Q: The target is a DUF6843 domain-containing protein from Bacillales.

Target sequence: MLIVNSGSPDFRAINYYLPKEFEGCAVILYNQKDASPLTISNDKEIDIIFDENGFFKTSSPKDFGWQSEDDSGYHKANYFSGGTPLAKKDIHSHNSGSYGGDNAEDIQHESISVKTKDACQADLVINIIENNLK

Starting nanobody, numbered sequentially: QVQLQESGGGLVQAGGSLRLSCAASGSLSGVNATGWYRQAPGKEREFVATISRRGRTLYADSVKGRFTISRDNAKNTVYLQMNSLKPEDTAVYYCAVYILNPDNPNTSTIYWGQGTQVTVSS

Predicted starting complex, target first:
Amino acid sequence: MLIVNSGSPDFRAINYYLPKEFEGCAVILYNQKDASPLTISNDKEIDIIFDENGFFKTSSPKDFGWQSEDDSGYHKANYFSGGTPLAKKDIHSHNSGSYGGDNAEDIQHESISVKTKDACQADLVINIIENNLK
Amino acid sequence: QVQLQESGGGLVQAGGSLRLSCAASGSLSGVNATGWYRQAPGKEREFVATISRRGRTLYADSVKGRFTISRDNAKNTVYLQMNSLKPEDTAVYYCAVYILNPDNPNTSTIYWGQGTQVTVSS
């Protein structure tokens, strides 16, 4: 009997590279037309490299590399600070959602609270997105 | 001190709708945003939706497309329109007001309402 995979992503891990000693809320924006796309390395990994403010944007959708709508999007997530792996306890949260408002198209985003609990409170995430889209 | 009054909770069948209201009064200085969290029995309180003073919204993935947050500035009231309700939406819903800390405006403090029960039956 042949075992056929019904759908798995084109990648096995996403690597989140934070600046050295970063603490606070790191934010990712998806579907940004003026940004570069994500790529999948030969090792089947996606690299997300945050700037010094903990901000990253990409033209790719959040489900980049997913095989189907049935794909849960679950993958290994590795977090680094200045090239050094972060302990799992240092990631207080990693959430996703939609940012929007008057006449604005919804923007899918992720937020990662690093070393500080509650750094990604929703009002602060809104402020971070606004400040970095200008 | 800010004071919050939630209303609009209740029992509804799956597929139905409810509209929650959160009226804010008292000291509103420094309010940055108002939103909703929910807590189901045995689970952690989770984010649902927030609307900022400038009208920007943030939604959790689990409610996007089904729930709509809006603000009536004249009444200092924020609404959560909940459509296509599922049994998984059953929870106590808490209004949350975010007030920027005057000494450190890169942080804010959340003030909570008393909560209103939403129960979605199958």

All structures and binding effects discussed here are computed, not measured.

What does Tyr98→Thr + Ile110→His do? In the nanobody's CDR3, Tyr98 rests against target Asp123 and Ile110 against target Gln121.

A: This mutant is predicted to bind far worse, with no reliable placement on the target. Lost nonpolar surface may be responsible, but either change could be at fault.

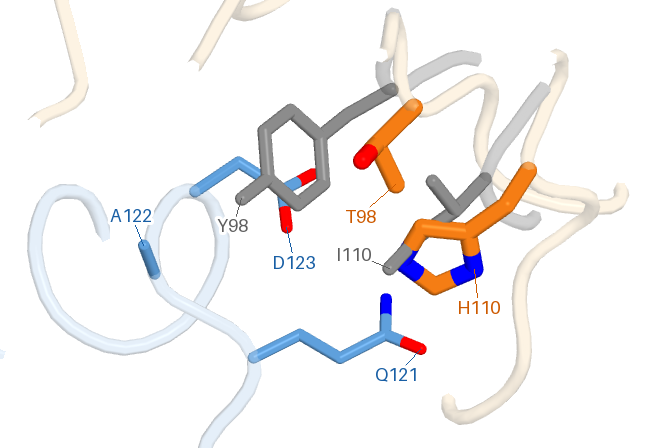
Tyr98→Thr + Ile110→His overlaid on the parent's pose near Gln121 and Asp123, with old side chains gray, new ones orange and target residues blue. Here and below, any dashes link polar atoms that lie close in one sampled model; the description keeps to bonds found in a majority of the models.

Q: And Leu58→Ala? This CDR2 leucine nestles among target Tyr99, His109, Ala122, Val125 and Ile126.

A: Predicted affinity decreases sharply, and the binding mode becomes uncertain. Alanine is probably too short to fill this largely hydrophobic patch between the target's strands and helix.

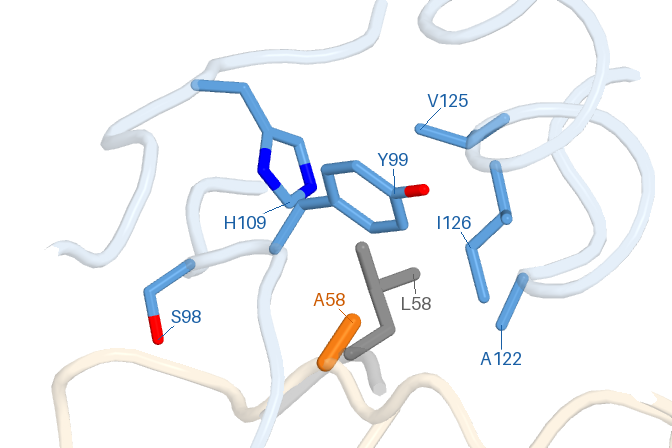
Leu58→Ala amid target Tyr99, His109, Ala122, Val125 and Ile126.

Q: What about Arg56→Asn, also in CDR2? The arginine lies against target Tyr99, Ile126 and Glu130, hydrogen-bonding to the tyrosine and forming a salt bridge with the glutamate.

A: The change is predicted to boost binding, so this mutant becomes the parent sequence. Asn56 hydrogen-bonds to both Tyr99 and Glu130, and nanobody Ser52 gains a bond to Glu130. A compact amide may organize this polar cluster better than a long, flexible arginine.

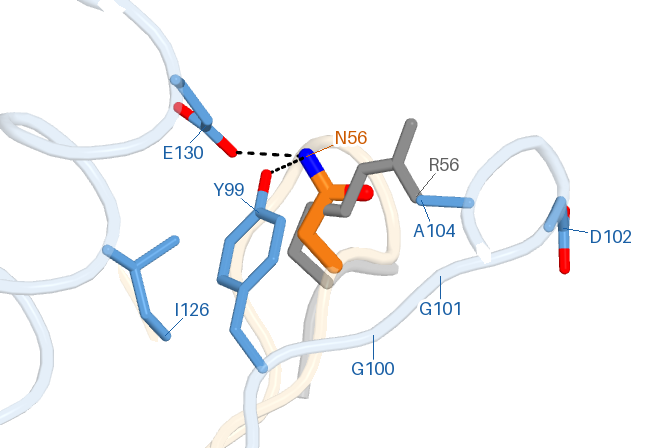
Arg56→Asn near target Tyr99, Ile126 and Glu130.

Q: Next is Thr57→Val + Leu58→Phe. Thr57 in CDR2 hydrogen-bonds to the backbone of target Gly100, and Leu58 occupies the hydrophobic patch.

A: The pair is predicted to diminish binding greatly, leaving no dependable pose. Valine lacks threonine's hydroxyl and phenylalanine may crowd the patch, though their effects cannot be separated.

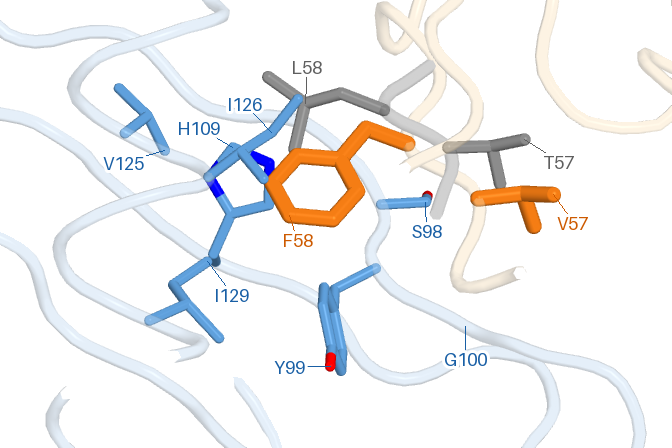
Thr57→Val + Leu58→Phe beside target Tyr99, Gly100, Val125 and Ile126.

Q: How does Tyr98→Lys fare? In the current parent, the ring touches target Gln121 and Asp123.

A: It is predicted to bind much worse, and its position on the target is unresolved. Lysine could in principle pair with Asp123, but a broad ring seems more useful here than a complementary charge.

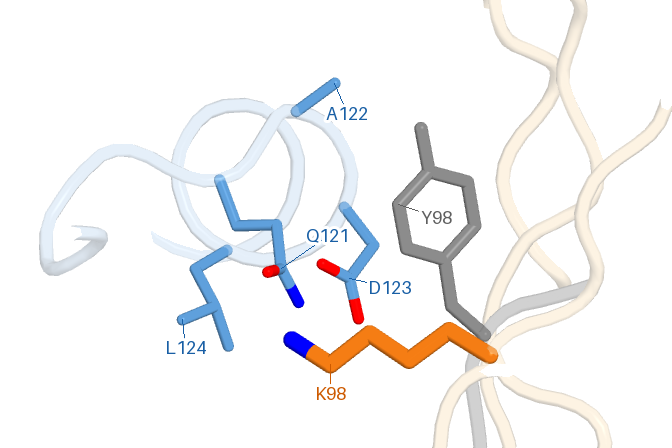
Tyr98→Lys overlaid on the parent's pose near target Gln121 and Asp123.

Q: What happens with Thr57→His + Ser108→Asn? Thr57 bonds to target Gly100, while Ser108 in CDR3 hydrogen-bonds to target Gln121 and Asp123.

A: Predicted affinity increases, and both changes enter the parent sequence. His57 keeps the Gly100 bonds, lies along target Gly100 and Gly101, and hydrogen-bonds to target Asp106. Asn108 retains a bond only to Asp123. Elsewhere, nanobody Asn32 gains a bond to target Asn127, while nanobody Asp61 loses its salt bridge to target Lys62. Histidine's wider coverage may help, but it is not tested alone.

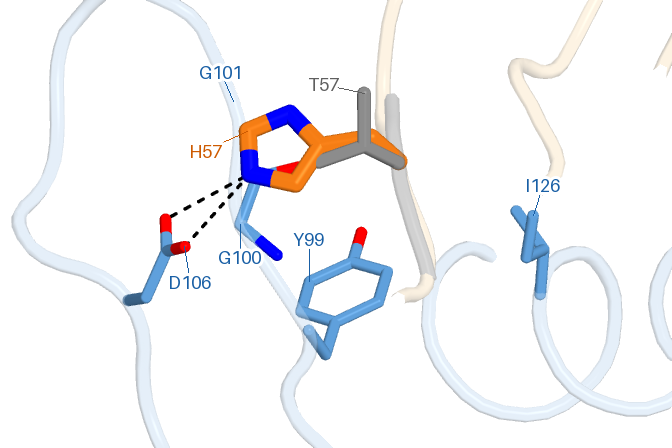
Thr57→His beside target Gly100, Gly101 and Asp106.

Q: And Ser52→Phe + Tyr98→Met? Ser52 in CDR2 touches target Ile126 and bonds to target Glu130; Tyr98 leans on target Asp123.

A: A steep decrease in affinity is predicted, without a trustworthy pose. Phenylalanine cannot supply serine's hydrogen bond and methionine lacks tyrosine's ring, so either could be costly.

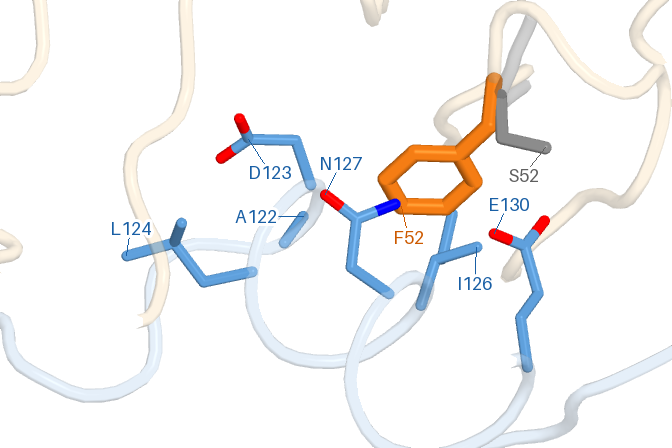
Ser52→Phe overlaid on the parent's pose near target Ile126 and Glu130.

Q: What of Tyr59→Trp + Tyr98→Leu? Tyr59 in CDR2 pairs backbone to backbone with target Ser98, and nanobody Tyr98 contacts target Asp123.

A: This mutant is also predicted to bind far worse, with no settled orientation. Losing the Tyr98 ring again is a plausible cause, which leaves tryptophan's own effect unknown.

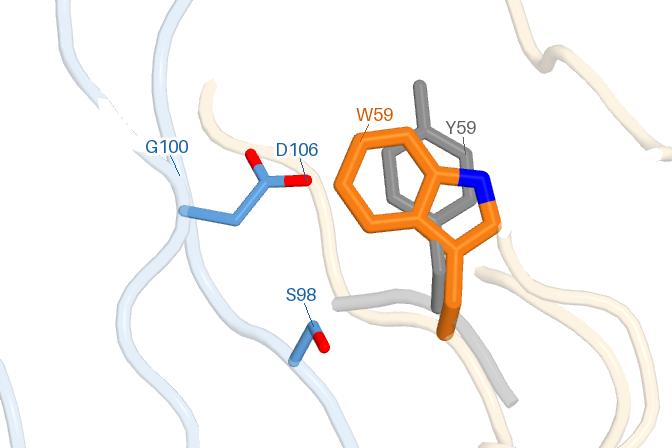
Tyr59→Trp near target Ser98, Gly100 and Asp106.

Q: Consider Asn32→Leu + Leu58→Ile. Asn32 in CDR1 hydrogen-bonds to target Asp123 and Asn127, and Leu58 sits in the hydrophobic patch.

A: Together they are predicted to diminish binding severely. Leu32 only grazes Asp123, and Ile58 keeps most of the patch but loses target Ala122. Nanobody Ser52 also loses its bond to target Glu130. Missing hydrogen bonds and altered branching may both loosen the hold on the helix.

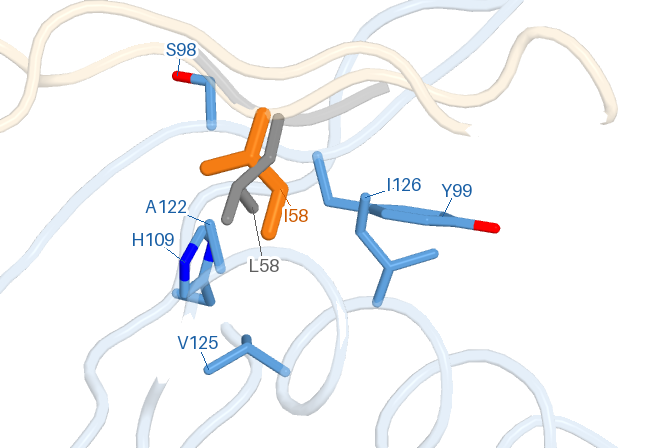
Leu58→Ile amid target Tyr99, His109, Ala122, Val125 and Ile126.

Q: What about Tyr59→Phe + Asn108→Ser? Tyr59 makes its backbone bond to target Ser98; Asn108 touches target Gln121 and bonds to target Asp123.

A: The mutant is predicted to bind better and becomes the parent sequence. Phe59 preserves the backbone pairing, suggesting the tyrosine hydroxyl is dispensable. The restored Ser108 again bonds to Gln121 through both backbone and side chain, as well as to Asp123. That may explain the gain, though neither change is isolated.

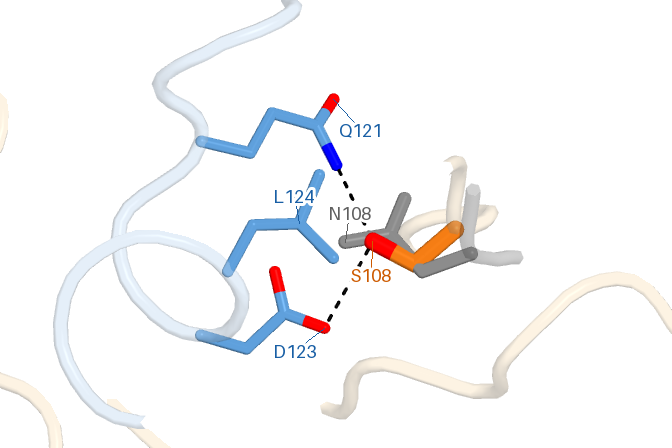
Asn108→Ser beside target Gln121 and Asp123.

Q: And Ile51→His? This CDR2 residue only brushes target Ile126.

A: Predicted affinity is essentially unchanged, so the parent sequence keeps Ile51. His51 makes no lasting target contact, consistent with a position that contributes little directly.

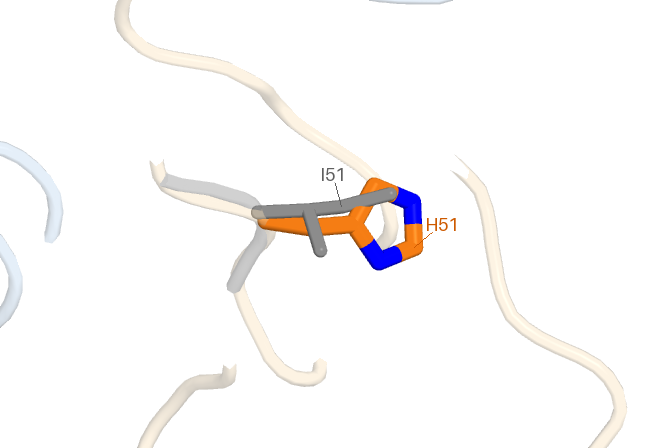
Ile51→His, with no target residue close enough to be drawn.

Q: How about Ser52→Arg + Ser108→Gln? Ser52 contacts target Ile126 and Glu130, and Ser108 bonds to target Gln121 and Asp123.

A: They are predicted to bind far worse, and no clear binding mode emerges. Both replacements can form hydrogen bonds, but one or both may be too long for the space serine occupies.

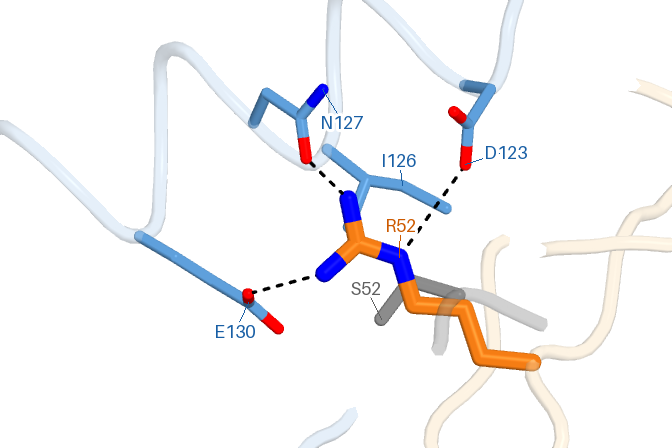
Ser52→Arg near target Asp123, Ile126 and Glu130.

Q: What does Ser52→Asp do, replacing the hydroxyl that bonds to target Glu130 beside target Ile126?

A: Predicted affinity decreases. Asp52 loses the bond and scarcely reaches Ile126, while nanobody Thr50 loses contact with Ile126 and Asn32 its bond to target Asn127. A carboxylate probably repels Glu130 where a hydroxyl can donate a hydrogen bond.

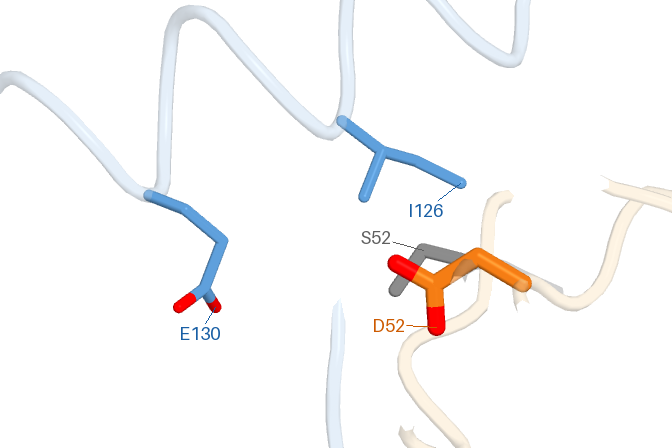
Ser52→Asp beside target Ile126 and Glu130.

Q: And Asn32→Arg + Tyr98→Asp? Both original residues meet target Asp123, and Asn32 also bonds to target Asn127.

A: The combination is predicted to diminish binding greatly, with no credible pose. Asp98 would trade the ring for a negative charge near Asp123, and arginine may be too long at position 32; the blame cannot be divided.

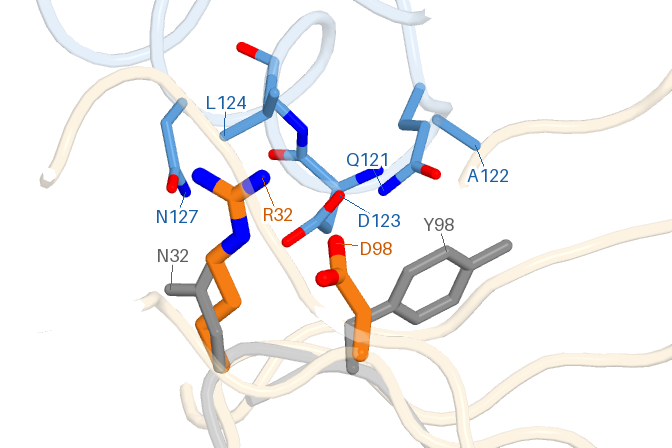
Asn32→Arg + Tyr98→Asp overlaid on the parent's pose near target Asp123 and Asn127.

Q: What about Pro105→Tyr + Ser108→Trp? Pro105 in CDR3 skims target Leu124, while Ser108 bonds to target Gln121 and Asp123.

A: Predicted affinity decreases markedly. Tyr105 finds no stable contact, and Trp108 lies against target Ala119 and Leu124 without serine's hydrogen bonds. The new nonpolar contact apparently fails to compensate, although removing proline may also disturb the loop.

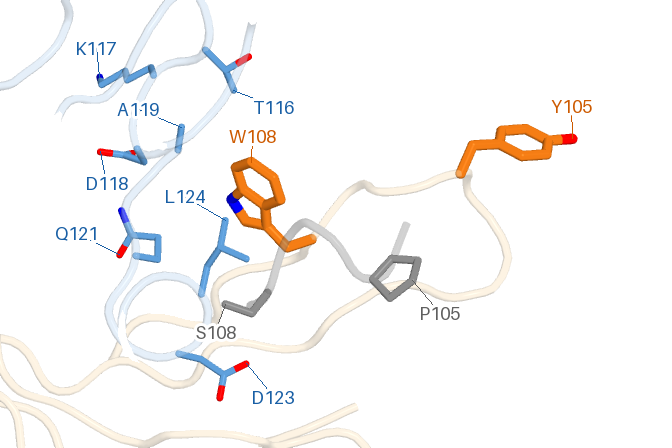
Pro105→Tyr + Ser108→Trp near target Ala119, Gln121, Asp123 and Leu124.

Q: And Tyr98→Leu + Ser108→Asp? Both original residues contact target Asp123, and Ser108 also bonds to target Gln121.

A: This mutant is predicted to bind much worse and cannot be placed reliably. Loss of the ring, repulsion between Asp108 and Asp123, or both could be responsible.

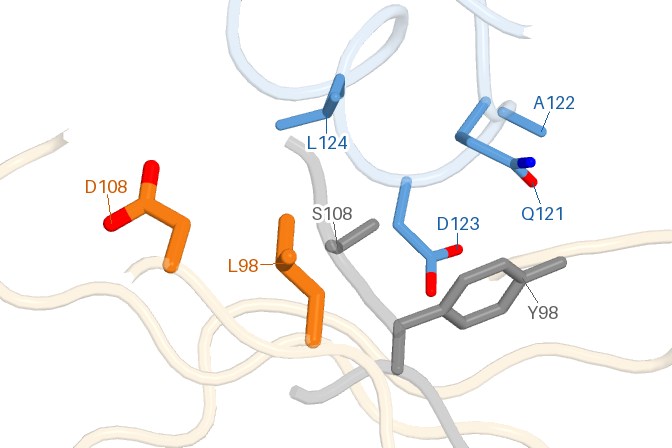
Tyr98→Leu + Ser108→Asp overlaid on the parent's pose near target Gln121 and Asp123.

Q: Which design is best overall?

A: The one carrying Arg56→Asn + Thr57→His + Tyr59→Phe. It has a confidently modelled interface and is predicted to bind far better than the starting nanobody.

Its sequence is: QVQLQESGGGLVQAGGSLRLSCAASGSLSGVNATGWYRQAPGKEREFVATISRRGNHLFADSVKGRFTISRDNAKNTVYLQMNSLKPEDTAVYYCAVYILNPDNPNTSTIYWGQGTQVTVSS

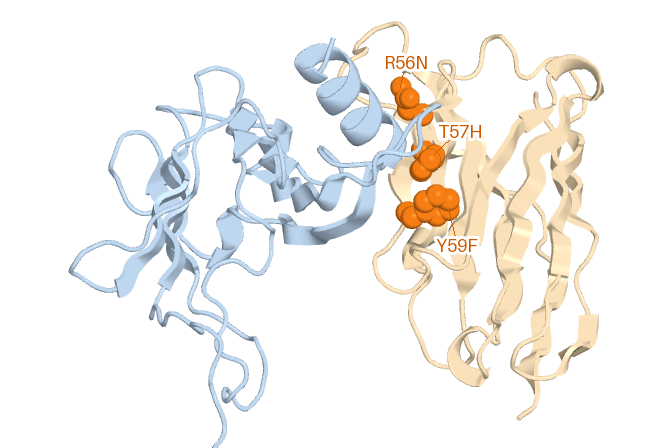
The final complex, with the target pale blue, the nanobody pale orange and side chains that differ from the start as orange spheres.

Q: What does this target want from a binder?

A: The predictions favor leucine at nanobody position 58, filling the patch around target Tyr99, Val125 and Ile126. Beside it, His57 and Phe59 make backbone bonds to target Gly100 and Ser98.

Along the target's helix, they favor compact, neutral hydrogen-bonding residues: nanobody Ser52 and Asn56 at Glu130, Asn32 at Asp123 and Asn127, and Ser108 at Gln121 and Asp123. Nanobody Arg54 supplies a salt bridge to Glu130, and Tyr98 lays its ring against Asp123.

They disfavor shrinking Leu58, putting an acid at position 52, and replacing Tyr98 with the nonaromatic residues tried. Bulky residues at 32, 52 and 108, and other shapes at 58, also look risky, though that evidence comes only from paired changes.